The target is eL18, a protein of the large ribosomal subunit in Archaea. Its binding site combines a loop carrying leucine and threonine with the end of a neighbouring helix, and is bordered by charged side chains.

Target sequence: MTKRTGPTNESTKQIIVSLYHASEKNKVKLWRDIAERLQKSSRIIPSVNLSKIEKYAKNETETIIIPGKLLGDGLITKKITVSSLKASKAAIKKLTACGGKYITLEELIKTNPKGKTTRIMA

The starting design is a helical minibinder of 91 residues: SAERRFIMRVLARFREQIEISIRLLAENPNLSEQILREKIETMNARISVNQDLLQIVDPGDHELVRIIRMLIRMAREVLAELLRRLRRYNQ

Modelled complex:
């Protein structure tokens, strides 16, 4: 077996299943879109640094969803909630320091099942 | 410089958030354990980020250095009070 497609990590597979279920249960295409992106990304995982969030976030009310990794390069002044598959400790620390919040994708599904006021950034 | 102005905006945000925390503590003597733990995490993050900033800013920029050190001192005072209150829950 030399072919590798999609994620090989069991926790990643579990969150993908949760996203598909949340999409069906809540009639929300957002969760399916995120799941499809994560399923495709095992070779090229998108990474987003805090500097990109600071530059491109439109407001402080939207939750930013990264179908990949949150990285900690740069600084951030915007009080933003960010959710992602993975995040560096440095990114979480800087986000927390400015009053923002990091939540896992599982937490996001639980607290915002309809995906209101969210935006995918990759 | 644009970098200095950006750093100043970051520091202003930290100051605002620390001052909000000071007011919260003064007005709410019985904050829940969960709120205390969240505020402790935030204050530790602020101290750490400011310590990192202190290592990279121009040490000759006395105004910037003074502001960073003041924020670390303010955050440590808030952290000490948060930890003091948290200990009551862990008795």
């Amino acid at each position: 077996m030399t072919k590798r497609t999609g994620p090989t990590n069991e926790s990643t597979k579990q969150i993908i299943v949760s996203l598909y279920h949340a999409s069906e249960k809540n009639k929300v295409k957002l969760w399916r879109d995120i799941a499809e992106r994560l399923q495709k990304s095992s070779r090229i995982i998108p990474s987003v640094n805090l500097s990109k969030i600071e530059k491109y976030a439109k407001n402080e009310t939207e939750t930013i969803i990264i179908p990949g990794k949150l990285l900690g390069d740069g600084l951030i002044t915007k009080k933003i909630t960010v959710s992602s598959l993975k995040a560096s400790k440095a990114a979480i620390k800087k986000l927390t320091a400015c009053g923002g919040k990091y939540i896992t994708l599982e937490e996001l599904i639980k607290t915002n099942p309809k995906g209101k006021t969210t935006r995918i950034m990759a | 410089s644009a970098e200095r102005r950006f750093i100043m905006r970051v520091l202003a945000r930290f100051r605002e958030q620390i001052e909000i925390s000071i007011r919260l503590l003064a007005e709410n003597p019985n904050l829940s354990e969960q709120i205390l733990r969240e505020k402790i995490e935030t204050m530790n993050a602020r101290i750490s980020v400011n310590q990192d900033l202190l290592q990279i800013v121009d040490p000759g920029d006395h105004e910037l250095v003074r502001i960073i050190r003041m924020l670390i001192r303010m955050a440590r005072e808030v952290l000490a009070e948060l930890l003091r209150r948290l200990r009551r829950y862990n008795q």

All structures and binding effects here come from computation, and none has been measured.

On binder helix 1, Phe6 and Val10 cover target Leu75 and Thr77, Arg13 pairs with target Glu60, and Phe14 rests on target Ala97 and Cys98. Binder helix 2 lies along the target helix bearing Lys93 and Ala97. Each mutant is built on the current lead, initially the starting design, and residues belong to the binder unless marked as the target's.

## Mutant 1: Ala26, Ile47, Ser48 and Leu53

The model suggests that arginine in place of Ala26, leucine in place of Ile47, aspartate in place of Ser48 and phenylalanine in place of Leu53 leave affinity far lower than before. No reliable bound structure emerges.

Positions 26 and 47 have no lasting target contact in the lead, and Leu53 only grazes target Leu75. Ser48 hydrogen-bonds to target Lys93. Disturbing that bond or adding bulk at 53 could be responsible, but the effects cannot be separated.

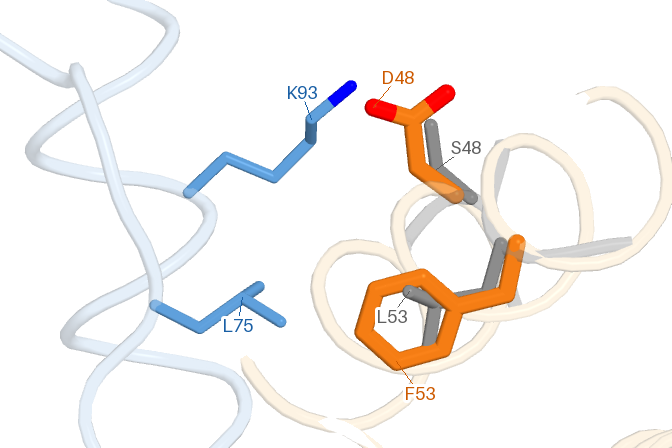
Aspartate in place of Ser48 and phenylalanine in place of Leu53, with old side chains gray, new ones orange, and target Leu75 and Lys93 blue. Only one of the repeated predictions is pictured each time, with dashes for its possible hydrogen bonds; only those that persist from model to model count as bonds in the text.

## Mutant 2: Ala45

Against the current lead, the mutant with tryptophan in place of Ala45 loses heavily on predicted affinity. The alanine methyl nestles among target Lys93, Thr96 and Ala97, whereas the mutant cannot be placed convincingly. The helices probably approach too closely here to admit an indole ring.

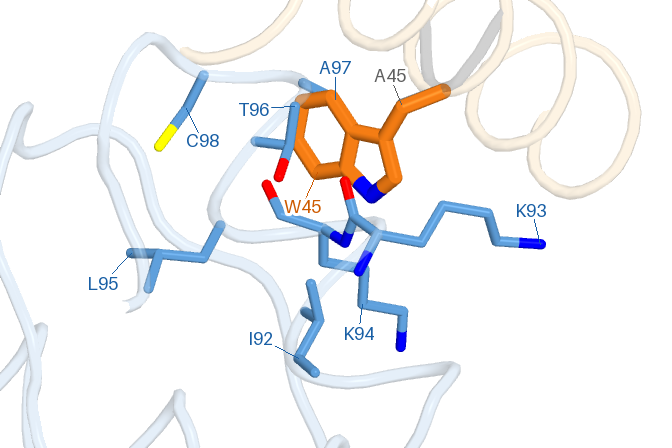
Tryptophan in place of Ala45, beside target Lys93, Thr96 and Ala97.

## Mutant 3: Phe14 and Arg46

Swapping in leucine for Phe14 and methionine for Arg46 is expected to give about as good a binder, so the lead stays.

Leucine keeps the ring's contacts with target Ala97 and Cys98. Methionine cannot donate arginine's hydrogen bond to the backbone of target Ala97, and only brushes that residue. Meanwhile Arg13 gains contact with target Cys98, and Gln17 with target Gly99, which may offset the loss.

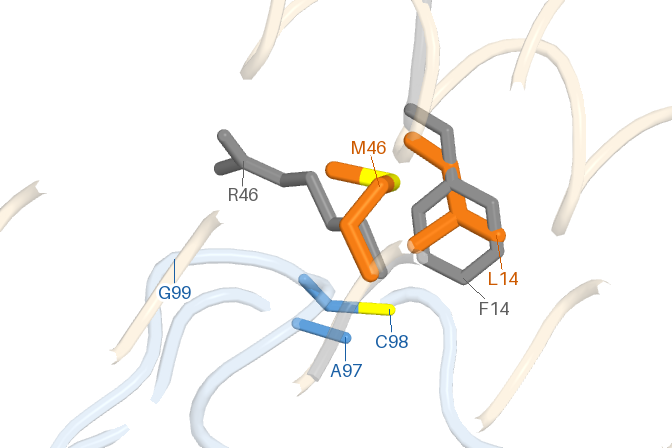
Leucine in place of Phe14 and methionine in place of Arg46, with target Ala97, Cys98 and Gly99.

## Mutant 4: Arg13 and Ala45

With isoleucine in place of Arg13 and glutamate in place of Ala45, computed affinity decreases sharply. There is no dependable complex to inspect, but both replacements are suspect. Isoleucine can supply neither arginine's salt bridge to target Glu60 nor its hydrogen bond to the backbone of target Thr77, and glutamate brings bulk and charge into alanine's close fit.

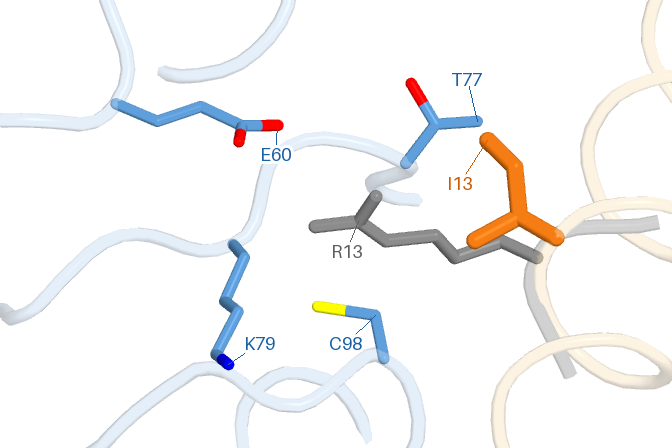
Isoleucine in place of Arg13, near target Glu60 and Thr77.

## Mutant 5: Arg13 and Val49

Once glutamate replaces Arg13 and alanine replaces Val49, the modelled interaction weakens greatly, and the binder's position becomes uncertain. An acid at 13 would likely repel target Glu60, arginine's former partner. Alanine also lacks the branches with which valine reaches target Lys93, Lys94 and Ala97.

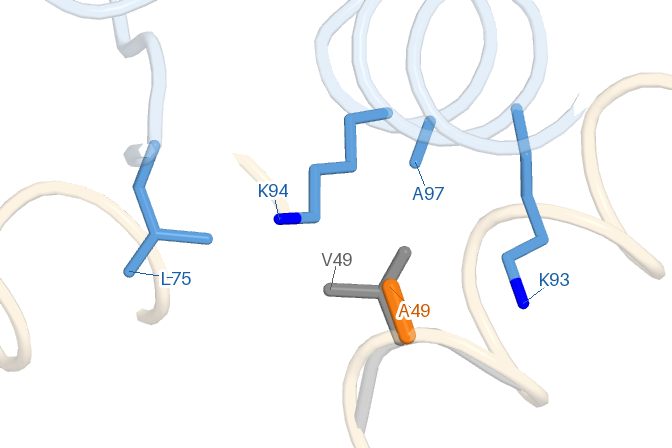
Alanine in place of Val49, with target Lys93, Lys94 and Ala97.

## Mutant 6: Gln17, Glu41, Arg46 and Leu53

The model suggests that serine in place of Gln17, histidine in place of Glu41, glutamate in place of Arg46 and methionine in place of Leu53 leave affinity much lower. No clear binding mode remains.

Of the original residues, only Arg46 makes more than a glancing contact. Its partner, the backbone of target Ala97, lies at a helix end where exposed carbonyl oxygens should disfavor an acid. That makes glutamate a plausible cause, though an unproven one.

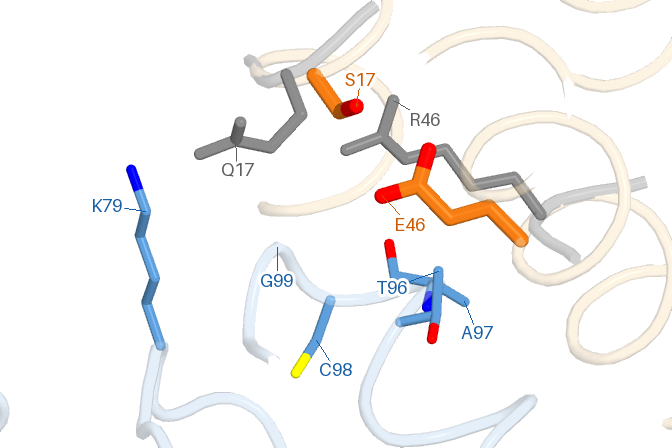
Glutamate in place of Arg46 and serine in place of Gln17, with target Lys79, Ala97 and Cys98.

## Mutant 7: Phe6, Phe14, Arg46 and Val49

The mutant with leucine in place of Phe6, aspartate in place of both Phe14 and Arg46, and serine in place of Val49 loses badly to the lead on predicted affinity. It yields no trustworthy complex.

In the lead, Phe6 spans target Glu54, Leu75 and Thr77, while the others all meet target Ala97. Surrounding that methyl group with short, polar side chains probably sacrifices hydrophobic packing.

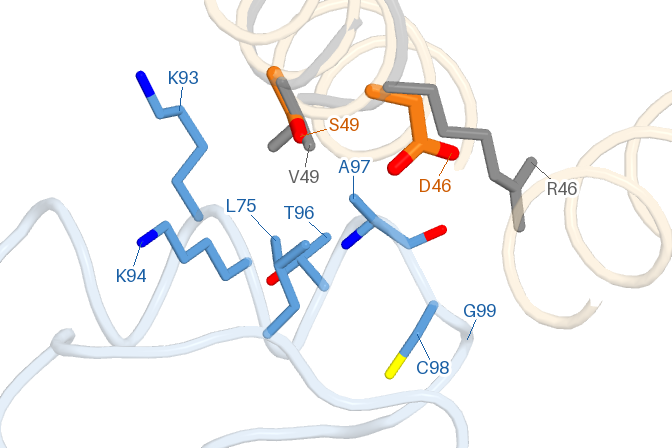
Serine in place of Val49 and aspartate in place of Arg46, around target Lys93, Lys94 and Ala97.

## Mutant 8: Arg46

Swapping in lysine for Arg46 is predicted to make a far weaker binder, with no settled position on the target. Lysine keeps the charge but lacks the flat guanidinium group that suits hydrogen bonding to the backbone of target Ala97. Yet methionine gives up that bond in mutant 3 without a net penalty, so the contacts do not fully explain this result.

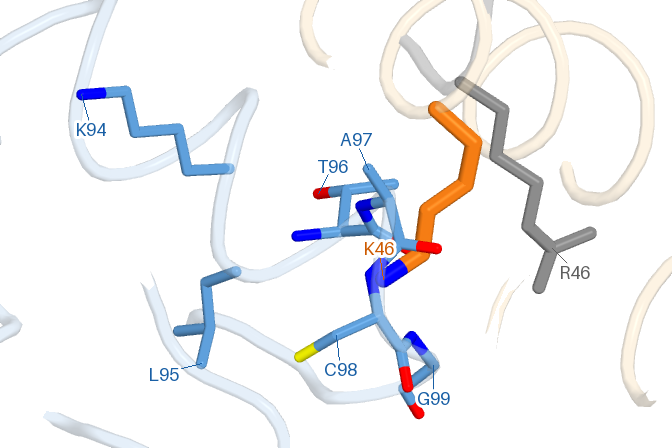
Lysine in place of Arg46, beside target Thr96, Ala97 and Cys98.

## Mutant 9: Glu41 and Ala45

As a result of leucine in place of Glu41 and valine in place of Ala45, computed affinity drops steeply. The bound arrangement is unresolved. Glu41 only skims target Thr96 in the lead, so suspicion falls on position 45, where even valine may be too large.

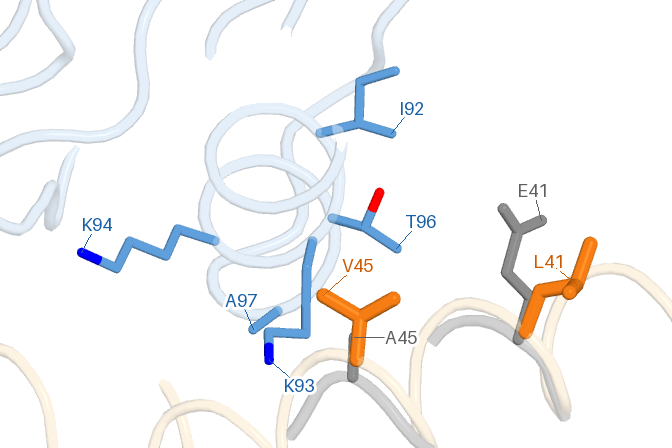
Valine in place of Ala45 and leucine in place of Glu41, with target Lys93, Thr96 and Ala97.

## Mutant 10: Val10

Once leucine is introduced in place of Val10, the predicted interaction strengthens, and this mutant becomes the current lead. Both side chains lie against target Leu75 and Thr77. The partners are unchanged, so leucine's longer reach may simply cover this patch more snugly.

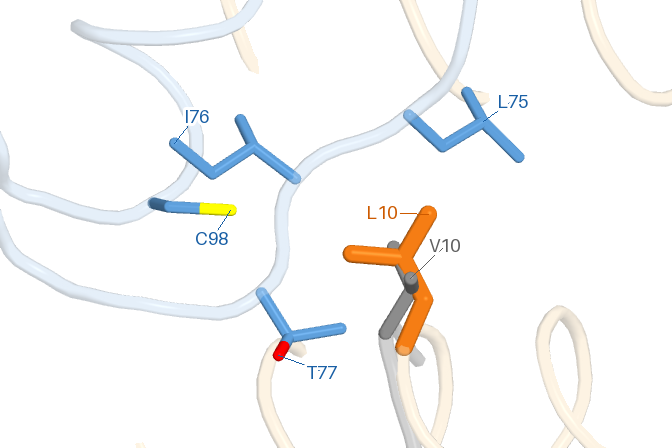
Leucine in place of Val10, against target Leu75 and Thr77.

## Mutant 11: Phe14

The model suggests that histidine in place of Phe14 leaves affinity about where it was, and the replacement is not kept.

The smaller, more polar ring still meets target Ala97 and Cys98. Arg13, Gln17 and Thr42 gain contact with target Cys98, Gly99 and Thr96 respectively, while Ala45 loses its packing against target Thr96 and Ala97. These shifts may roughly cancel.

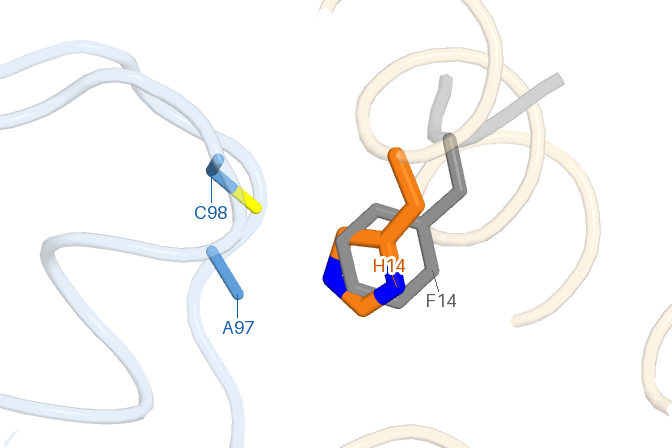
Histidine in place of Phe14, with target Ala97 and Cys98.

## Mutant 12: Phe14 and Leu53

Against the current lead, the mutant with asparagine in place of Phe14 and isoleucine in place of Leu53 loses by a wide margin on modelled affinity.

Where the ring covers target Ala97 and Cys98, asparagine scarcely reaches the alanine. Isoleucine loses leucine's contact with target Leu75, and Gln17 loses the hydrogen bond it makes in the lead to the backbone of target Cys98. Thinner packing at either replaced position could contribute.

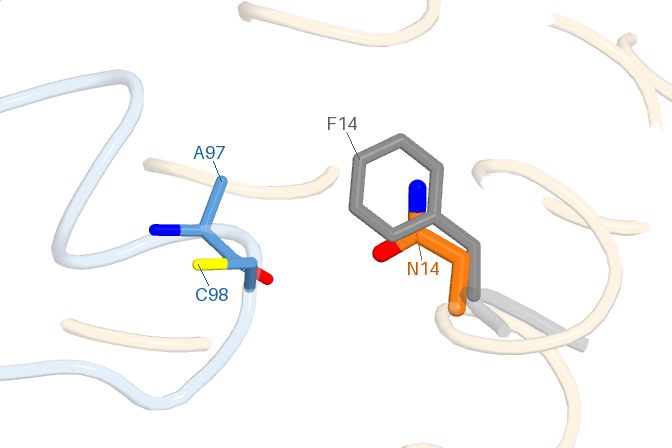
Asparagine in place of Phe14, with target Ala97 and Cys98.

## Mutant 13: Phe14 and Ile20

Swapping in tyrosine for Phe14 and glutamate for Ile20 is expected to give a stronger binder, and both pass into the new lead. Tyrosine preserves the aromatic packing on target Ala97 and Cys98, with no new hydrogen bond to the target. Neither residue at 20 engages the target consistently. The contacts do not reveal which replacement helps.

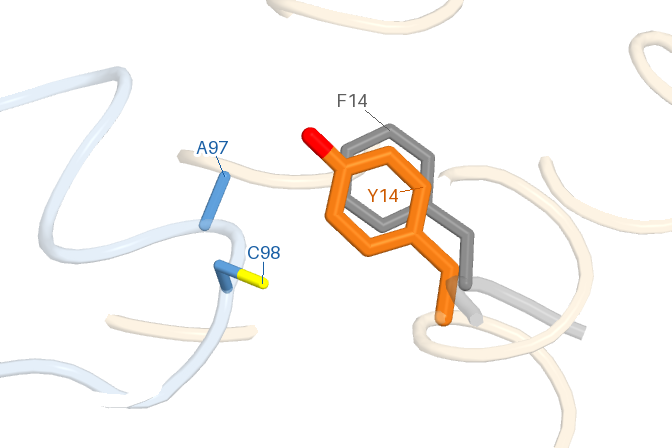
Tyrosine in place of Phe14, with target Ala97 and Cys98.

## Mutant 14: Gln17

As a result of asparagine in place of Gln17, predicted affinity decreases, so glutamine stays. Glutamine hydrogen-bonds from helix 1 to the backbone of target Cys98, whereas asparagine only grazes target Ala97 and Cys98. The same amide, on a chain one methylene shorter, apparently cannot reach.

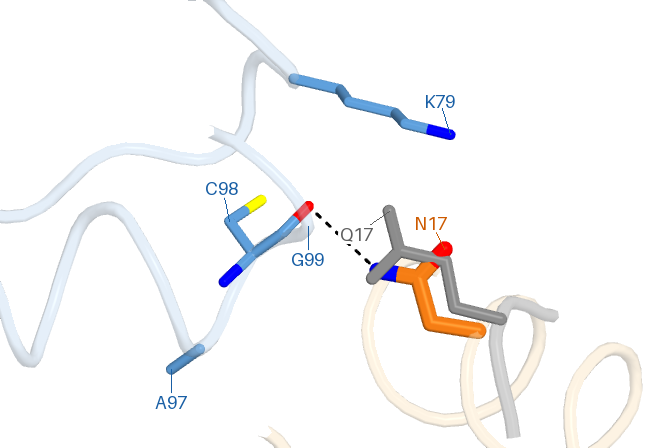
Asparagine in place of Gln17, near target Ala97, Cys98 and Gly99.

## Mutant 15: Glu41, Arg46, Val49 and Leu53

Once aspartate replaces Glu41, glutamate replaces Arg46, alanine replaces Val49 and valine replaces Leu53, the computed interaction weakens drastically. No credible complex is found.

Every replacement shortens a side chain on helix 2. In the lead, Glu41 rests on target Thr96, and Arg46 and Val49 both hold target Ala97, so this face probably loses much of its fit.

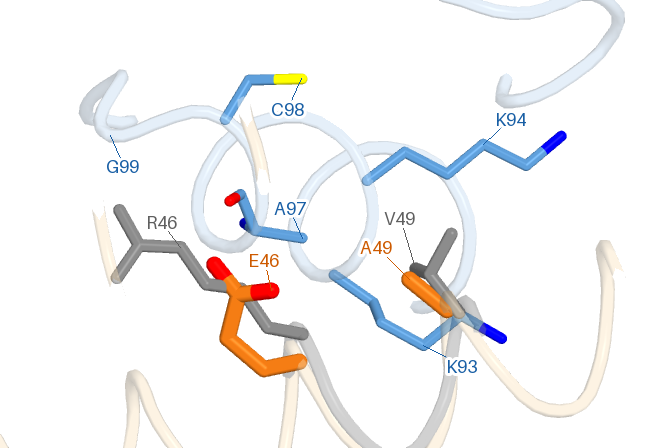
Alanine in place of Val49 and glutamate in place of Arg46, with target Lys93, Lys94 and Ala97.

## Mutant 16: Leu10, Asn28, Thr42 and Val78

The model suggests that valine in place of Leu10, aspartate in place of Asn28, asparagine in place of Thr42 and threonine in place of Val78 leave affinity higher than before. All four are carried forward.

Valine retains the contacts with target Leu75 and Thr77. Position 42 trades packing on target Thr96 for a light touch on target Thr96 and Ala97, and Gln17 gains packing against target Cys98. Positions 28, in a loop, and 78, in helix 3, make no persistent target contact before or after.

The source of the gain is unclear. Since leucine beats valine as a lone replacement in mutant 10, the return to valine cannot simply be credited.

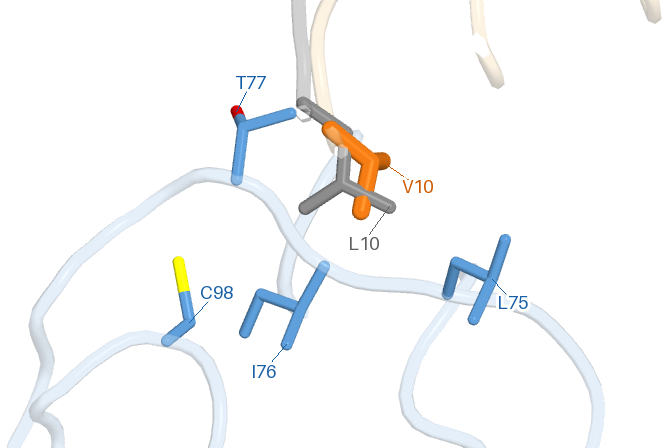
Valine in place of Leu10, against target Leu75 and Thr77.

## Mutant 17: Tyr14

Against the current lead, tryptophan in place of Tyr14 loses heavily on predicted affinity. It keeps tyrosine's contacts with target Ala97 and Cys98 and even adds a hydrogen bond to that alanine's backbone, while Glu41 gains contact with target Thr96.

However, Gln17 no longer packs against target Cys98, nor Val49 against target Ala97. The larger ring seems to fit at its neighbours' expense.

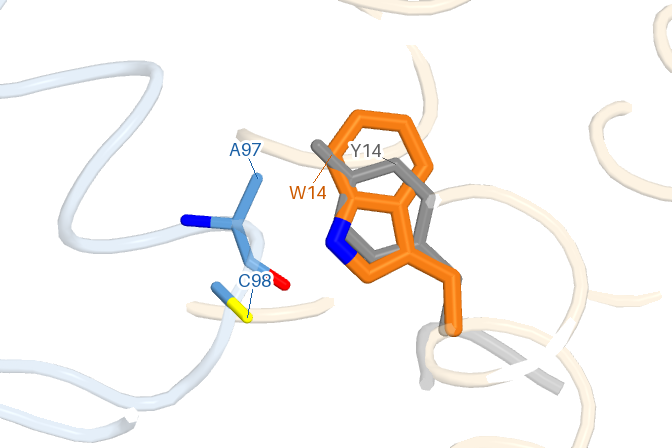
Tryptophan in place of Tyr14, with target Ala97 and Cys98.

## Mutant 18: Arg13 and Arg46

Swapping in tyrosine for Arg13 and glutamate for Arg46 is predicted to leave a much weaker binder, and the lead stands. The mutant cannot be positioned reliably. Tyrosine cannot form the salt bridge to target Glu60, and glutamate cannot donate the hydrogen bond to target Ala97, so each helix probably loses a polar anchor.

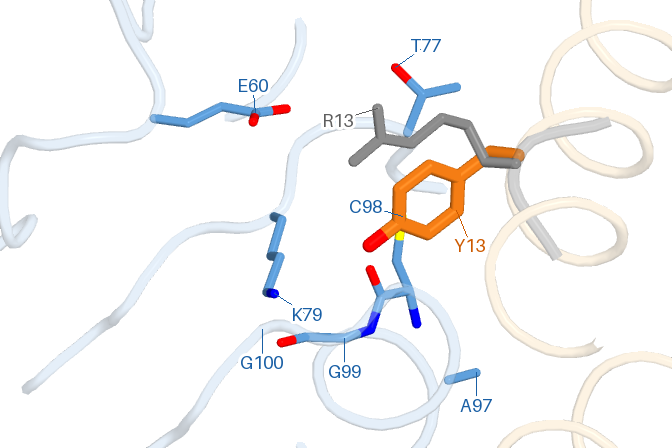
Tyrosine in place of Arg13, near target Glu60, Thr77 and Lys79.

## What the target wants

The best design overall is mutant 16: SAERRFIMRVLARYREQIEESIRLLAEDPNLSEQILREKIENMNARISVNQDLLQIVDPGDHELVRIIRMLIRMARETLAELLRRLRRYNQ

It differs from the start by Tyr14, Glu20, Asp28, Asn42 and Thr78. It is predicted to bind far better, and its interface is modelled with confidence.

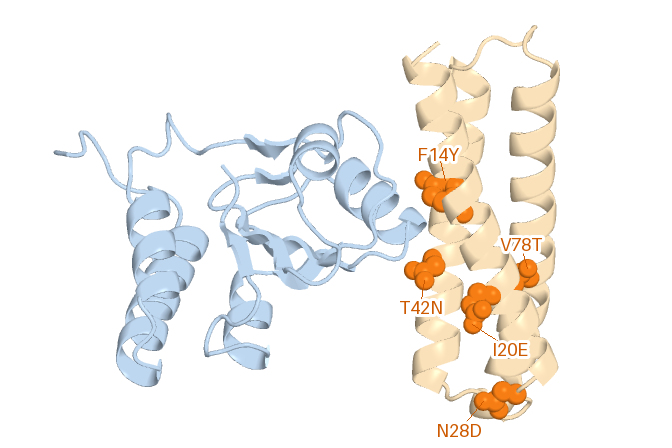
The final complex, with the target pale blue, the binder pale orange and side chains that differ from the start as orange spheres.

On helix 1, the predictions favor hydrophobic cover for target Leu75 and Thr77, supplied by Phe6 and by valine or leucine at 10. They also favor long polar side chains: Arg13 for target Glu60 and the Thr77 backbone, and Gln17 for the backbone of target Cys98. Position 14 suits a medium-sized side chain that can lie on target Ala97 and Cys98. The best design uses tyrosine, and phenylalanine, histidine and leucine appear workable.

On helix 2, the favored pattern is a tiny Ala45, Arg46 at the backbone of target Ala97, a compact hydrophobic Val49, and Ser48 and Asp52 as polar partners for target Lys93.

The clearest things to avoid, each tested alone, are tryptophan at 14 or 45, asparagine at 17 and lysine at 46. Replacing Arg13, putting asparagine or aspartate at 14, placing an acid at 46 and shrinking Val49 also look unfavorable in the predictions, though that evidence comes only from combined replacements.